User: The target is NTF2-related export protein 2: MATSLDFKTYVDQACRAAEEFVNIYYETMDKRRRALTRLYLDKATLIWNGNAVSGLDALNNFFDTLPSSEFQVNMLDCQPVHEQATQSQTTVLVVTSGTVKFDGNKQHFFNQNFLLTAQSTPNNTVWKIASDCFRFQDWSSS

The starting antibody Fv, numbered sequentially along each chain, is: VH: QVQLQESGPGLVKPSQTLSLTCSFSGFSLTGVMIKVGWIRQPSGKGLEWLAHINYNDNAQYNPSLKSRLTISKDTSKNQVSLKITSVTAADTAVYFCARIQAQFETLDSWGQGTLVTVSS VL: DIQMTQSTSSLSASVGDRVTITCRASQSIDDQLNWYQQKPGKAVKLLIYWADILESGVPSRFSGSGSGTDYTLTISSLQQEDFATYFCQQTYSGPPTFGQGTKLEIK

Co-folded model of the target and the binder:
Amino acid sequence: MATSLDFKTYVDQACRAAEEFVNIYYETMDKRRRALTRLYLDKATLIWNGNAVSGLDALNNFFDTLPSSEFQVNMLDCQPVHEQATQSQTTVLVVTSGTVKFDGNKQHFFNQNFLLTAQSTPNNTVWKIASDCFRFQDWSSS
Amino acid sequence: QVQLQESGPGLVKPSQTLSLTCSFSGFSLTGVMIKVGWIRQPSGKGLEWLAHINYNDNAQYNPSLKSRLTISKDTSKNQVSLKITSVTAADTAVYFCARIQAQFETLDSWGQGTLVTVSS
Amino acid sequence: DIQMTQSTSSLSASVGDRVTITCRASQSIDDQLNWYQQKPGKAVKLLIYWADILESGVPSRFSGSGSGTDYTLTISSLQQEDFATYFCQQTYSGPPTFGQGTKLEIK
């Protein structure tokens, strides 16, 4: 690689962005639910417990139906997606797991996966979700 | 408990350089989605954005004032500084620093402001 | 630069009134508009962003609406603590510019 220092810097920045994004995402989900779809691309897709939701209007409607939430993230993994898969668009795979309560009721375990892309301008970088998969992991509580 | 506090000279003579410092706590300018910026308000008038800077020293300036402005940071001290050269009476204002959430482009936490008067 | 105009510089109202404050952009800003509250002796407070999204901790009597070039901030039932100056700000393009402010005074 002609720019291995640039590559290391890129990976470090992408992983920091993923960690910061996760903090913004779950705070927005819990406290500012109506802002949540601003974190998604216009054509983003969500798979929620196996059910597909596509596009911002459908995502808004779906998230509006969810009760108030209290998320606690216990684990986060992230890695840049190889450029061969993305045609060199900056993309990060983010995996979270933890617990959530809806309406202060029964606690659920969850796992969620994001594909994040960077939307760069000369003066700003904004991260957006391209793909989102969410699943309850309550196999021990049923 | 994000807090920002401006400090400055209070009084500056025309043609001198105005130096301002923003000291903040409850966050660090190491986050890639955070910026710190400066806004001013002349007495009885509206708000004017001046400049902001991110973790990576990427600085943006109000184009109408760009030749006179310099913004810088000291990440280890949680400080951001602004210099305005060649001040005139038109630079008399209350100066605010604020945290910018870059993802939404919001000024989500502000300092209380510091008055700077350019005499004569 | 995009100019933001708040046509009313001062507005008088009583506690309990429904109040609307308007903001007009010199071009379409695609809902990228924020509202701020300024009280003497206090830090400026973000109320609404992206035209209609309420910031956490802001009372539900505040709401935003509008699209394109025309935006409004509404206070559904004015409270004593709501007497302040209100500013809009666009973040769509160029320097993030503010309206000149609307001062809400007790009647």

Expert: All structures and outcomes here are computational predictions about the interface, not measurements.

User: VH Asn58 has no steady contact, while VL Ile53 lies against the target's Arg34 and Ala35. I'm curious whether VH N58L + VL I53V holds the target more firmly.

Expert: No, about as firmly in the prediction, so the start remains the incumbent. VH Leu58 makes no lasting contact either. VL Val53 keeps only Ala35, suggesting the Arg34 contact is dispensable.

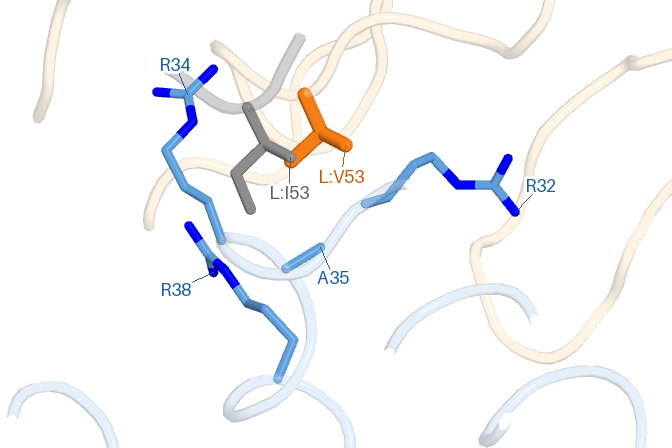
VL I53V near target Arg34 and Ala35, with the old side chain gray, the new orange and target residues blue. Only one of the repeated predictions is pictured each time, with dashes for its possible hydrogen bonds; the discussion ignores those that don't recur across predictions.

User: VH Gly31 grazes target Glu20. VH Met33 hydrogen-bonds to Glu20 through its backbone and nestles against Glu20, Phe21, Ile24 and Trp127. Is VH G31K + M33I an upgrade?

Expert: No, a large predicted downgrade. No reliable pose emerges, so contacts cannot explain it.

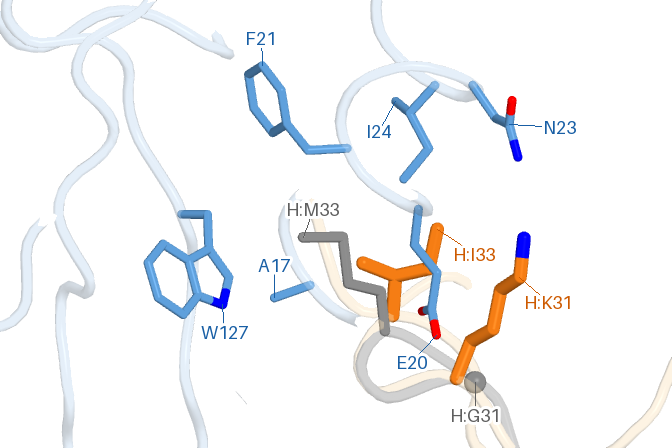
VH G31K + M33I laid onto the earlier pose, near target Glu20, Phe21, Ile24 and Trp127.

User: VH Gln60 brushes target Asn123, and VL Asp31 has no stable partner. Is VH Q60L + VL D31G stronger or weaker than the incumbent?

Expert: Neither, it is modelled about on par and is not kept. VH Leu60 settles against Asn123 without evident benefit, and VL Gly31 stays unengaged.

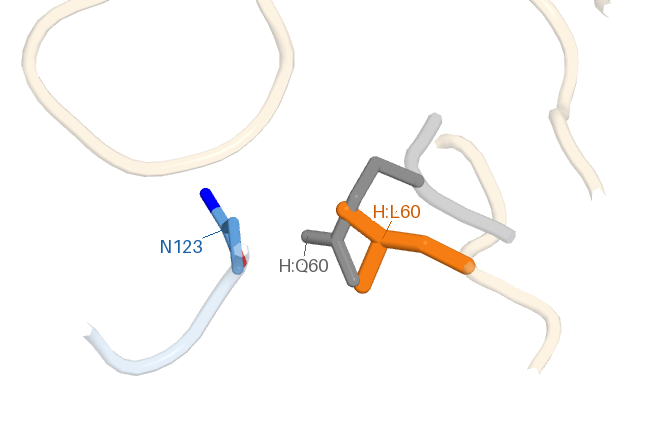
VH Q60L beside target Asn123.

User: VH Gln101 lightly touches target Ile24. Would VH Q60L + Q101H disrupt binding?

Expert: Yes, predicted binding is severely disrupted. Without a trustworthy pose, the cause is unclear.

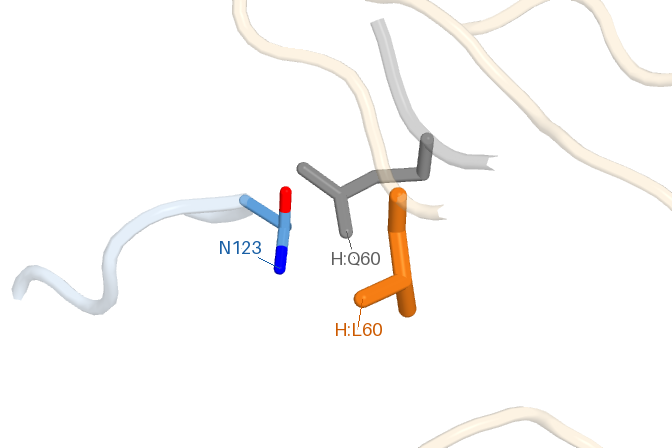
VH Q60L with target Asn123.

User: VH Lys35 skims target Asn123 and Asn124. Could VH K35L + Q60L cost some grip?

Expert: No, the computed grip tightens greatly, making this the incumbent. VH Leu60 rests on Asn123, VH Leu35 has no steady contact, and VH Gln103 gains packing against target Trp127. Earlier steps with Q60L brought no gain, so replacing a possibly buried lysine charge may matter, though K35L is not tested alone.

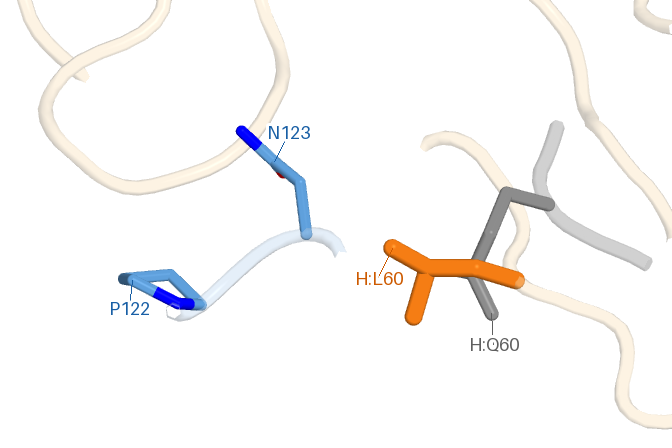
VH Q60L near target Pro122 and Asn123.

User: VH Leu60 now meets target Asn123, and VL Ser56 grazes target Arg32. Does VH L60T + VL S56F hold the target more firmly?

Expert: No, the predicted hold is similar, and the incumbent stays. VH Thr60 only brushes Pro122 and Asn123, while VL Phe56 leans on Arg32. The loss and gain may cancel.

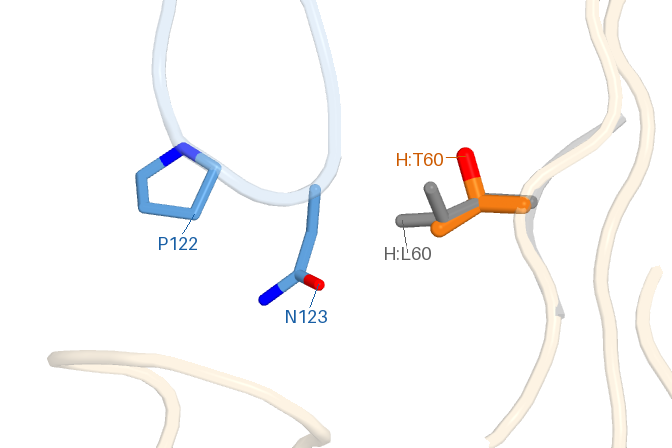
VH L60T near target Pro122 and Asn123.

User: VH Phe104 contacts target Ile24, Ala35, Arg38 and Leu39, and VL Trp50 lies against Arg38. Is VH F104Q + VL W50E an upgrade?

Expert: No, a predicted downgrade. VL Glu50 keeps the Arg38 contact and adds a salt bridge, but VH Gln104 merely skims Ile24 and Arg32. The charge pair probably cannot repay the lost aromatic packing.

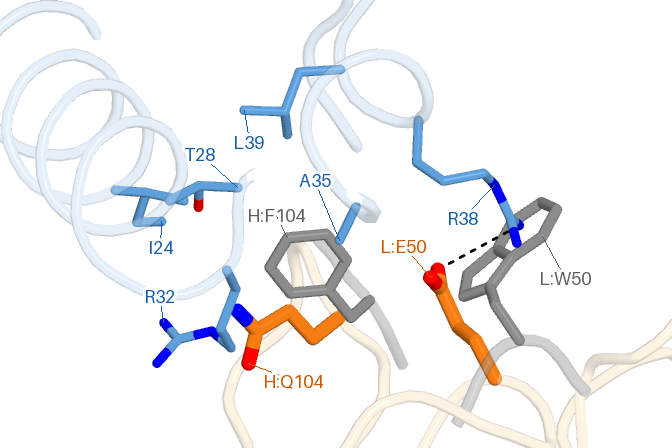
VH F104Q + VL W50E near target Ile24, Ala35, Arg38 and Leu39.

User: VH Met33 still sits among target Glu20, Phe21, Ile24 and Trp127, with VH Gln101 just reaching Ile24. Is VH M33F + Q101H stronger or weaker?

Expert: Stronger in the prediction, and it becomes the incumbent. VH Phe33 keeps those neighbours but loses the backbone hydrogen bond, VH His101 still grazes Ile24, and VH Gln103 shifts its packing from Trp127 to Phe21. A ring plausibly suits this largely hydrophobic patch, though neither mutation is isolated.

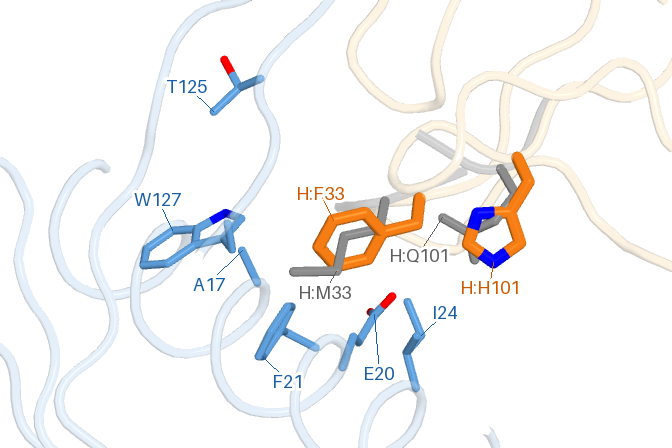
VH M33F + Q101H near target Glu20, Phe21, Ile24 and Trp127.

User: VH Gly31 brushes target Arg16 and Glu20, and VH Tyr55 rests on Arg16. Would VH G31Y + Y55D disrupt binding?

Expert: Yes, modelled binding weakens. VH Tyr31 presses on Glu20, and VH Asp55 forms a salt bridge with Arg16. That arginine may prefer an aromatic face, or the added tyrosine may fit poorly.

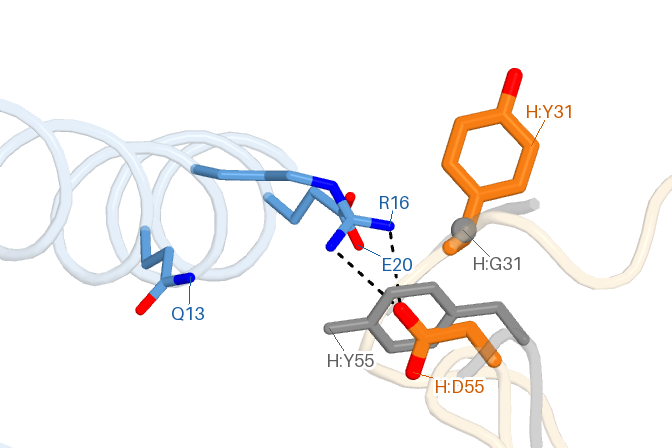
VH G31Y + Y55D near target Gln13, Arg16 and Glu20.

User: VH Phe33 covers target Glu20, Phe21, Ile24 and Trp127, while VL Ser56 skims Arg32. Could VH F33I + VL S56F cost some grip?

Expert: Yes, the predicted grip loosens sharply. VH Ile33 keeps Glu20 and Ile24 and regains the backbone bond, but loses Phe21 and Trp127. VL Phe56 hardly reaches target Lys31. Since S56F was tolerated earlier, the likelier cause is isoleucine falling short of the aromatic pair.

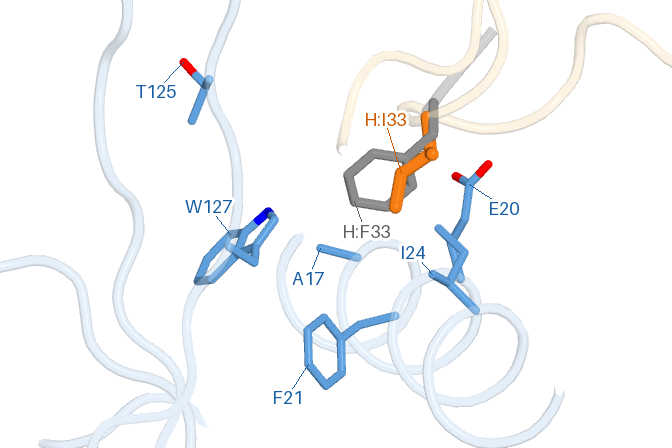
VH F33I near target Glu20, Phe21, Ile24 and Trp127.

User: VL Asp31 now forms a salt bridge with target Arg38, and VL Gly94 grazes target Pro122 and Asn123. I wonder whether VL D31G + G94S binds more firmly.

Expert: Yes, more firmly by prediction, giving a new incumbent. The bridge disappears, but VL Ser94 fits against Pro122 and hydrogen-bonds to Asn123. Backbone hydrogen bonds also form from VL Thr91 to Asn123 and VL Trp50 to Arg38. Better polar pairing with the target loop may outweigh the loss.

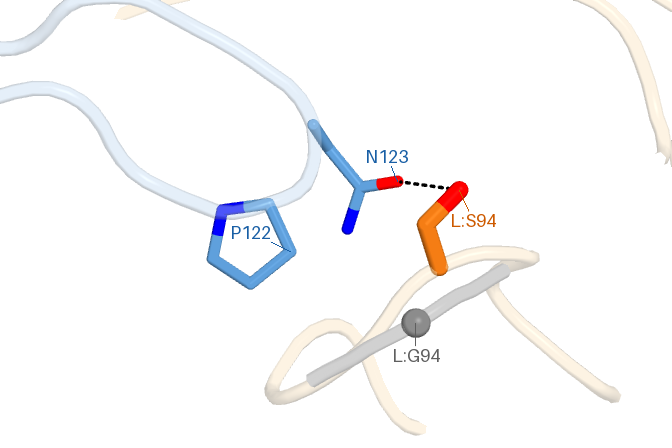
VL G94S near target Pro122 and Asn123.

User: VH Leu35 brushes target Asn124, and the VL Ser93 backbone hydrogen-bonds to target Asn123. Is VH L35W + VL S93R an upgrade?

Expert: No, a steep computed downgrade. VL Arg93 loses that bond and only skims Pro122 and Asn123, while VH Trp35 gains nothing. Either bulky side chain might unsettle the fit around this loop.

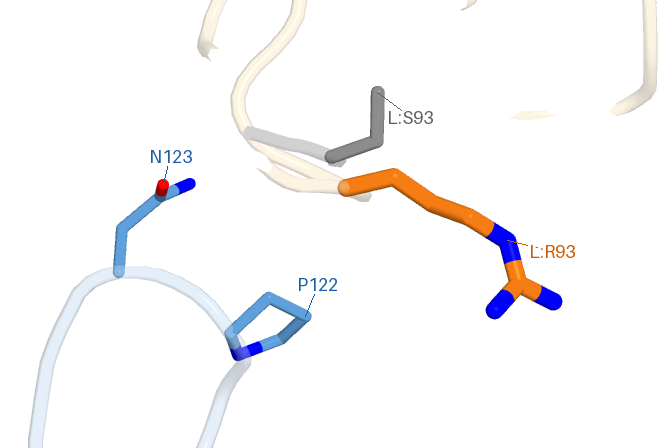
VL S93R near target Pro122 and Asn123.

User: VH Ile34 has no steady contact, and VL Ser93 bonds to target Asn123. Is VH I34V + VL S93G stronger or weaker?

Expert: Neither, it is predicted about level, so the incumbent stands. VH Val34 remains unengaged, and VL Gly93 preserves the backbone bond, suggesting the serine side chain is unnecessary.

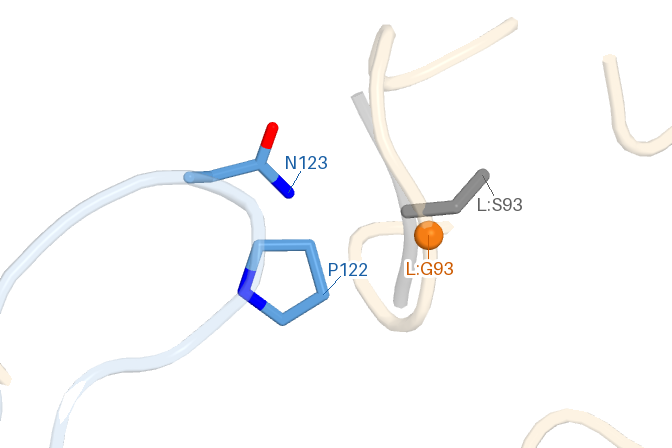
VL S93G near target Pro122 and Asn123.

User: VH Gly31 lightly touches target Arg16 and Glu20, and VL Ile29 has no stable partner. Would VH G31K + VL I29T disrupt binding?

Expert: No, modelled binding looks undisturbed, and the incumbent stays. VH Lys31 lies against Glu20 without a salt bridge, and VL Thr29 makes no lasting contact. This tolerance points to M33I as the likelier problem in the second step.

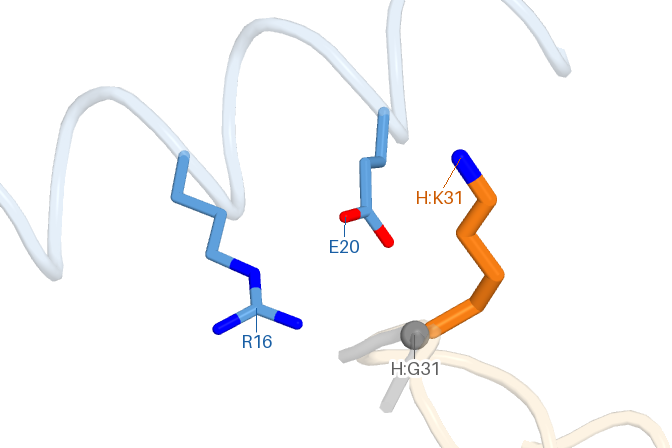
VH G31K near target Arg16 and Glu20.

User: VH Phe33 occupies the patch around target Phe21 and Trp127, and VH Phe104 now rests on target Ile24. Could VH F33N + F104Y cost some grip?

Expert: Yes, the predicted grip loosens greatly. VH Tyr104 retains Ile24, but VH Asn33 trades all its packing for hydrogen bonds to Glu20. Uncovering the hydrophobic patch probably explains the drop.

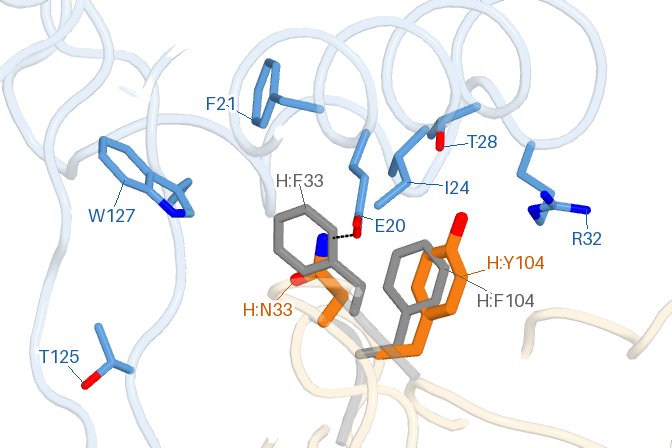
VH F33N + F104Y near target Glu20, Phe21, Ile24 and Trp127.

User: Which design is best overall?

Expert: The one carrying VH M33F + K35L + Q60L + Q101H and VL D31G + G94S, predicted to bind far better than the start: VH: QVQLQESGPGLVKPSQTLSLTCSFSGFSLTGVFILVGWIRQPSGKGLEWLAHINYNDNALYNPSLKSRLTISKDTSKNQVSLKITSVTAADTAVYFCARIHAQFETLDSWGQGTLVTVSS VL: DIQMTQSTSSLSASVGDRVTITCRASQSIDGQLNWYQQKPGKAVKLLIYWADILESGVPSRFSGSGSGTDYTLTISSLQQEDFATYFCQQTYSSPPTFGQGTKLEIK

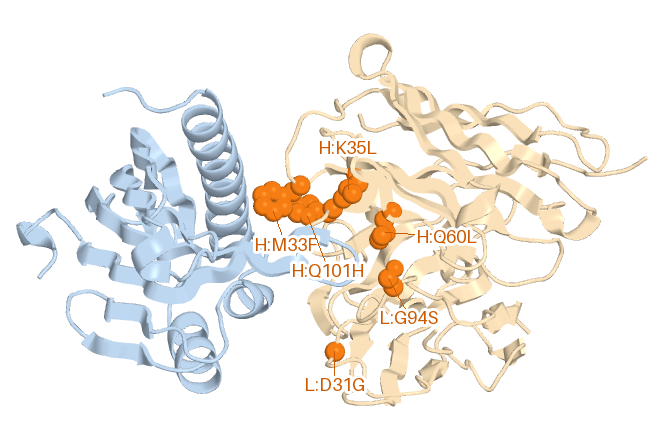
The final complex, with the target pale blue, the binder pale orange and changed side chains as orange spheres.

User: What does this target want from a binder?

Expert: The predictions favor a large hydrophobic side chain at VH 33, with phenylalanine reaching target Phe21, Ile24 and Trp127. Around it, VH Val32 covers target Arg16, Ala17 and Glu20, and VH Gln103 bonds to the Trp127 backbone. They also favor keeping aromatics at VH 55, VH 104 and VL 50, against target Arg16, Ile24 and Arg38 respectively.

The target's Thr121 to Asn124 stretch appears to want hydrogen bonds, supplied by VH His52, VH Glu105, VL Ser94 and the backbone at VL 91 and 93, with leucines nearby at VH 35 and 60.

The predictions disfavor shorter or polar residues at VH 33, added bulk at VH 35 together with VL 93, and trading aromatic packing on arginines for salt bridges. Because every step pairs mutations, these individual preferences remain inferences.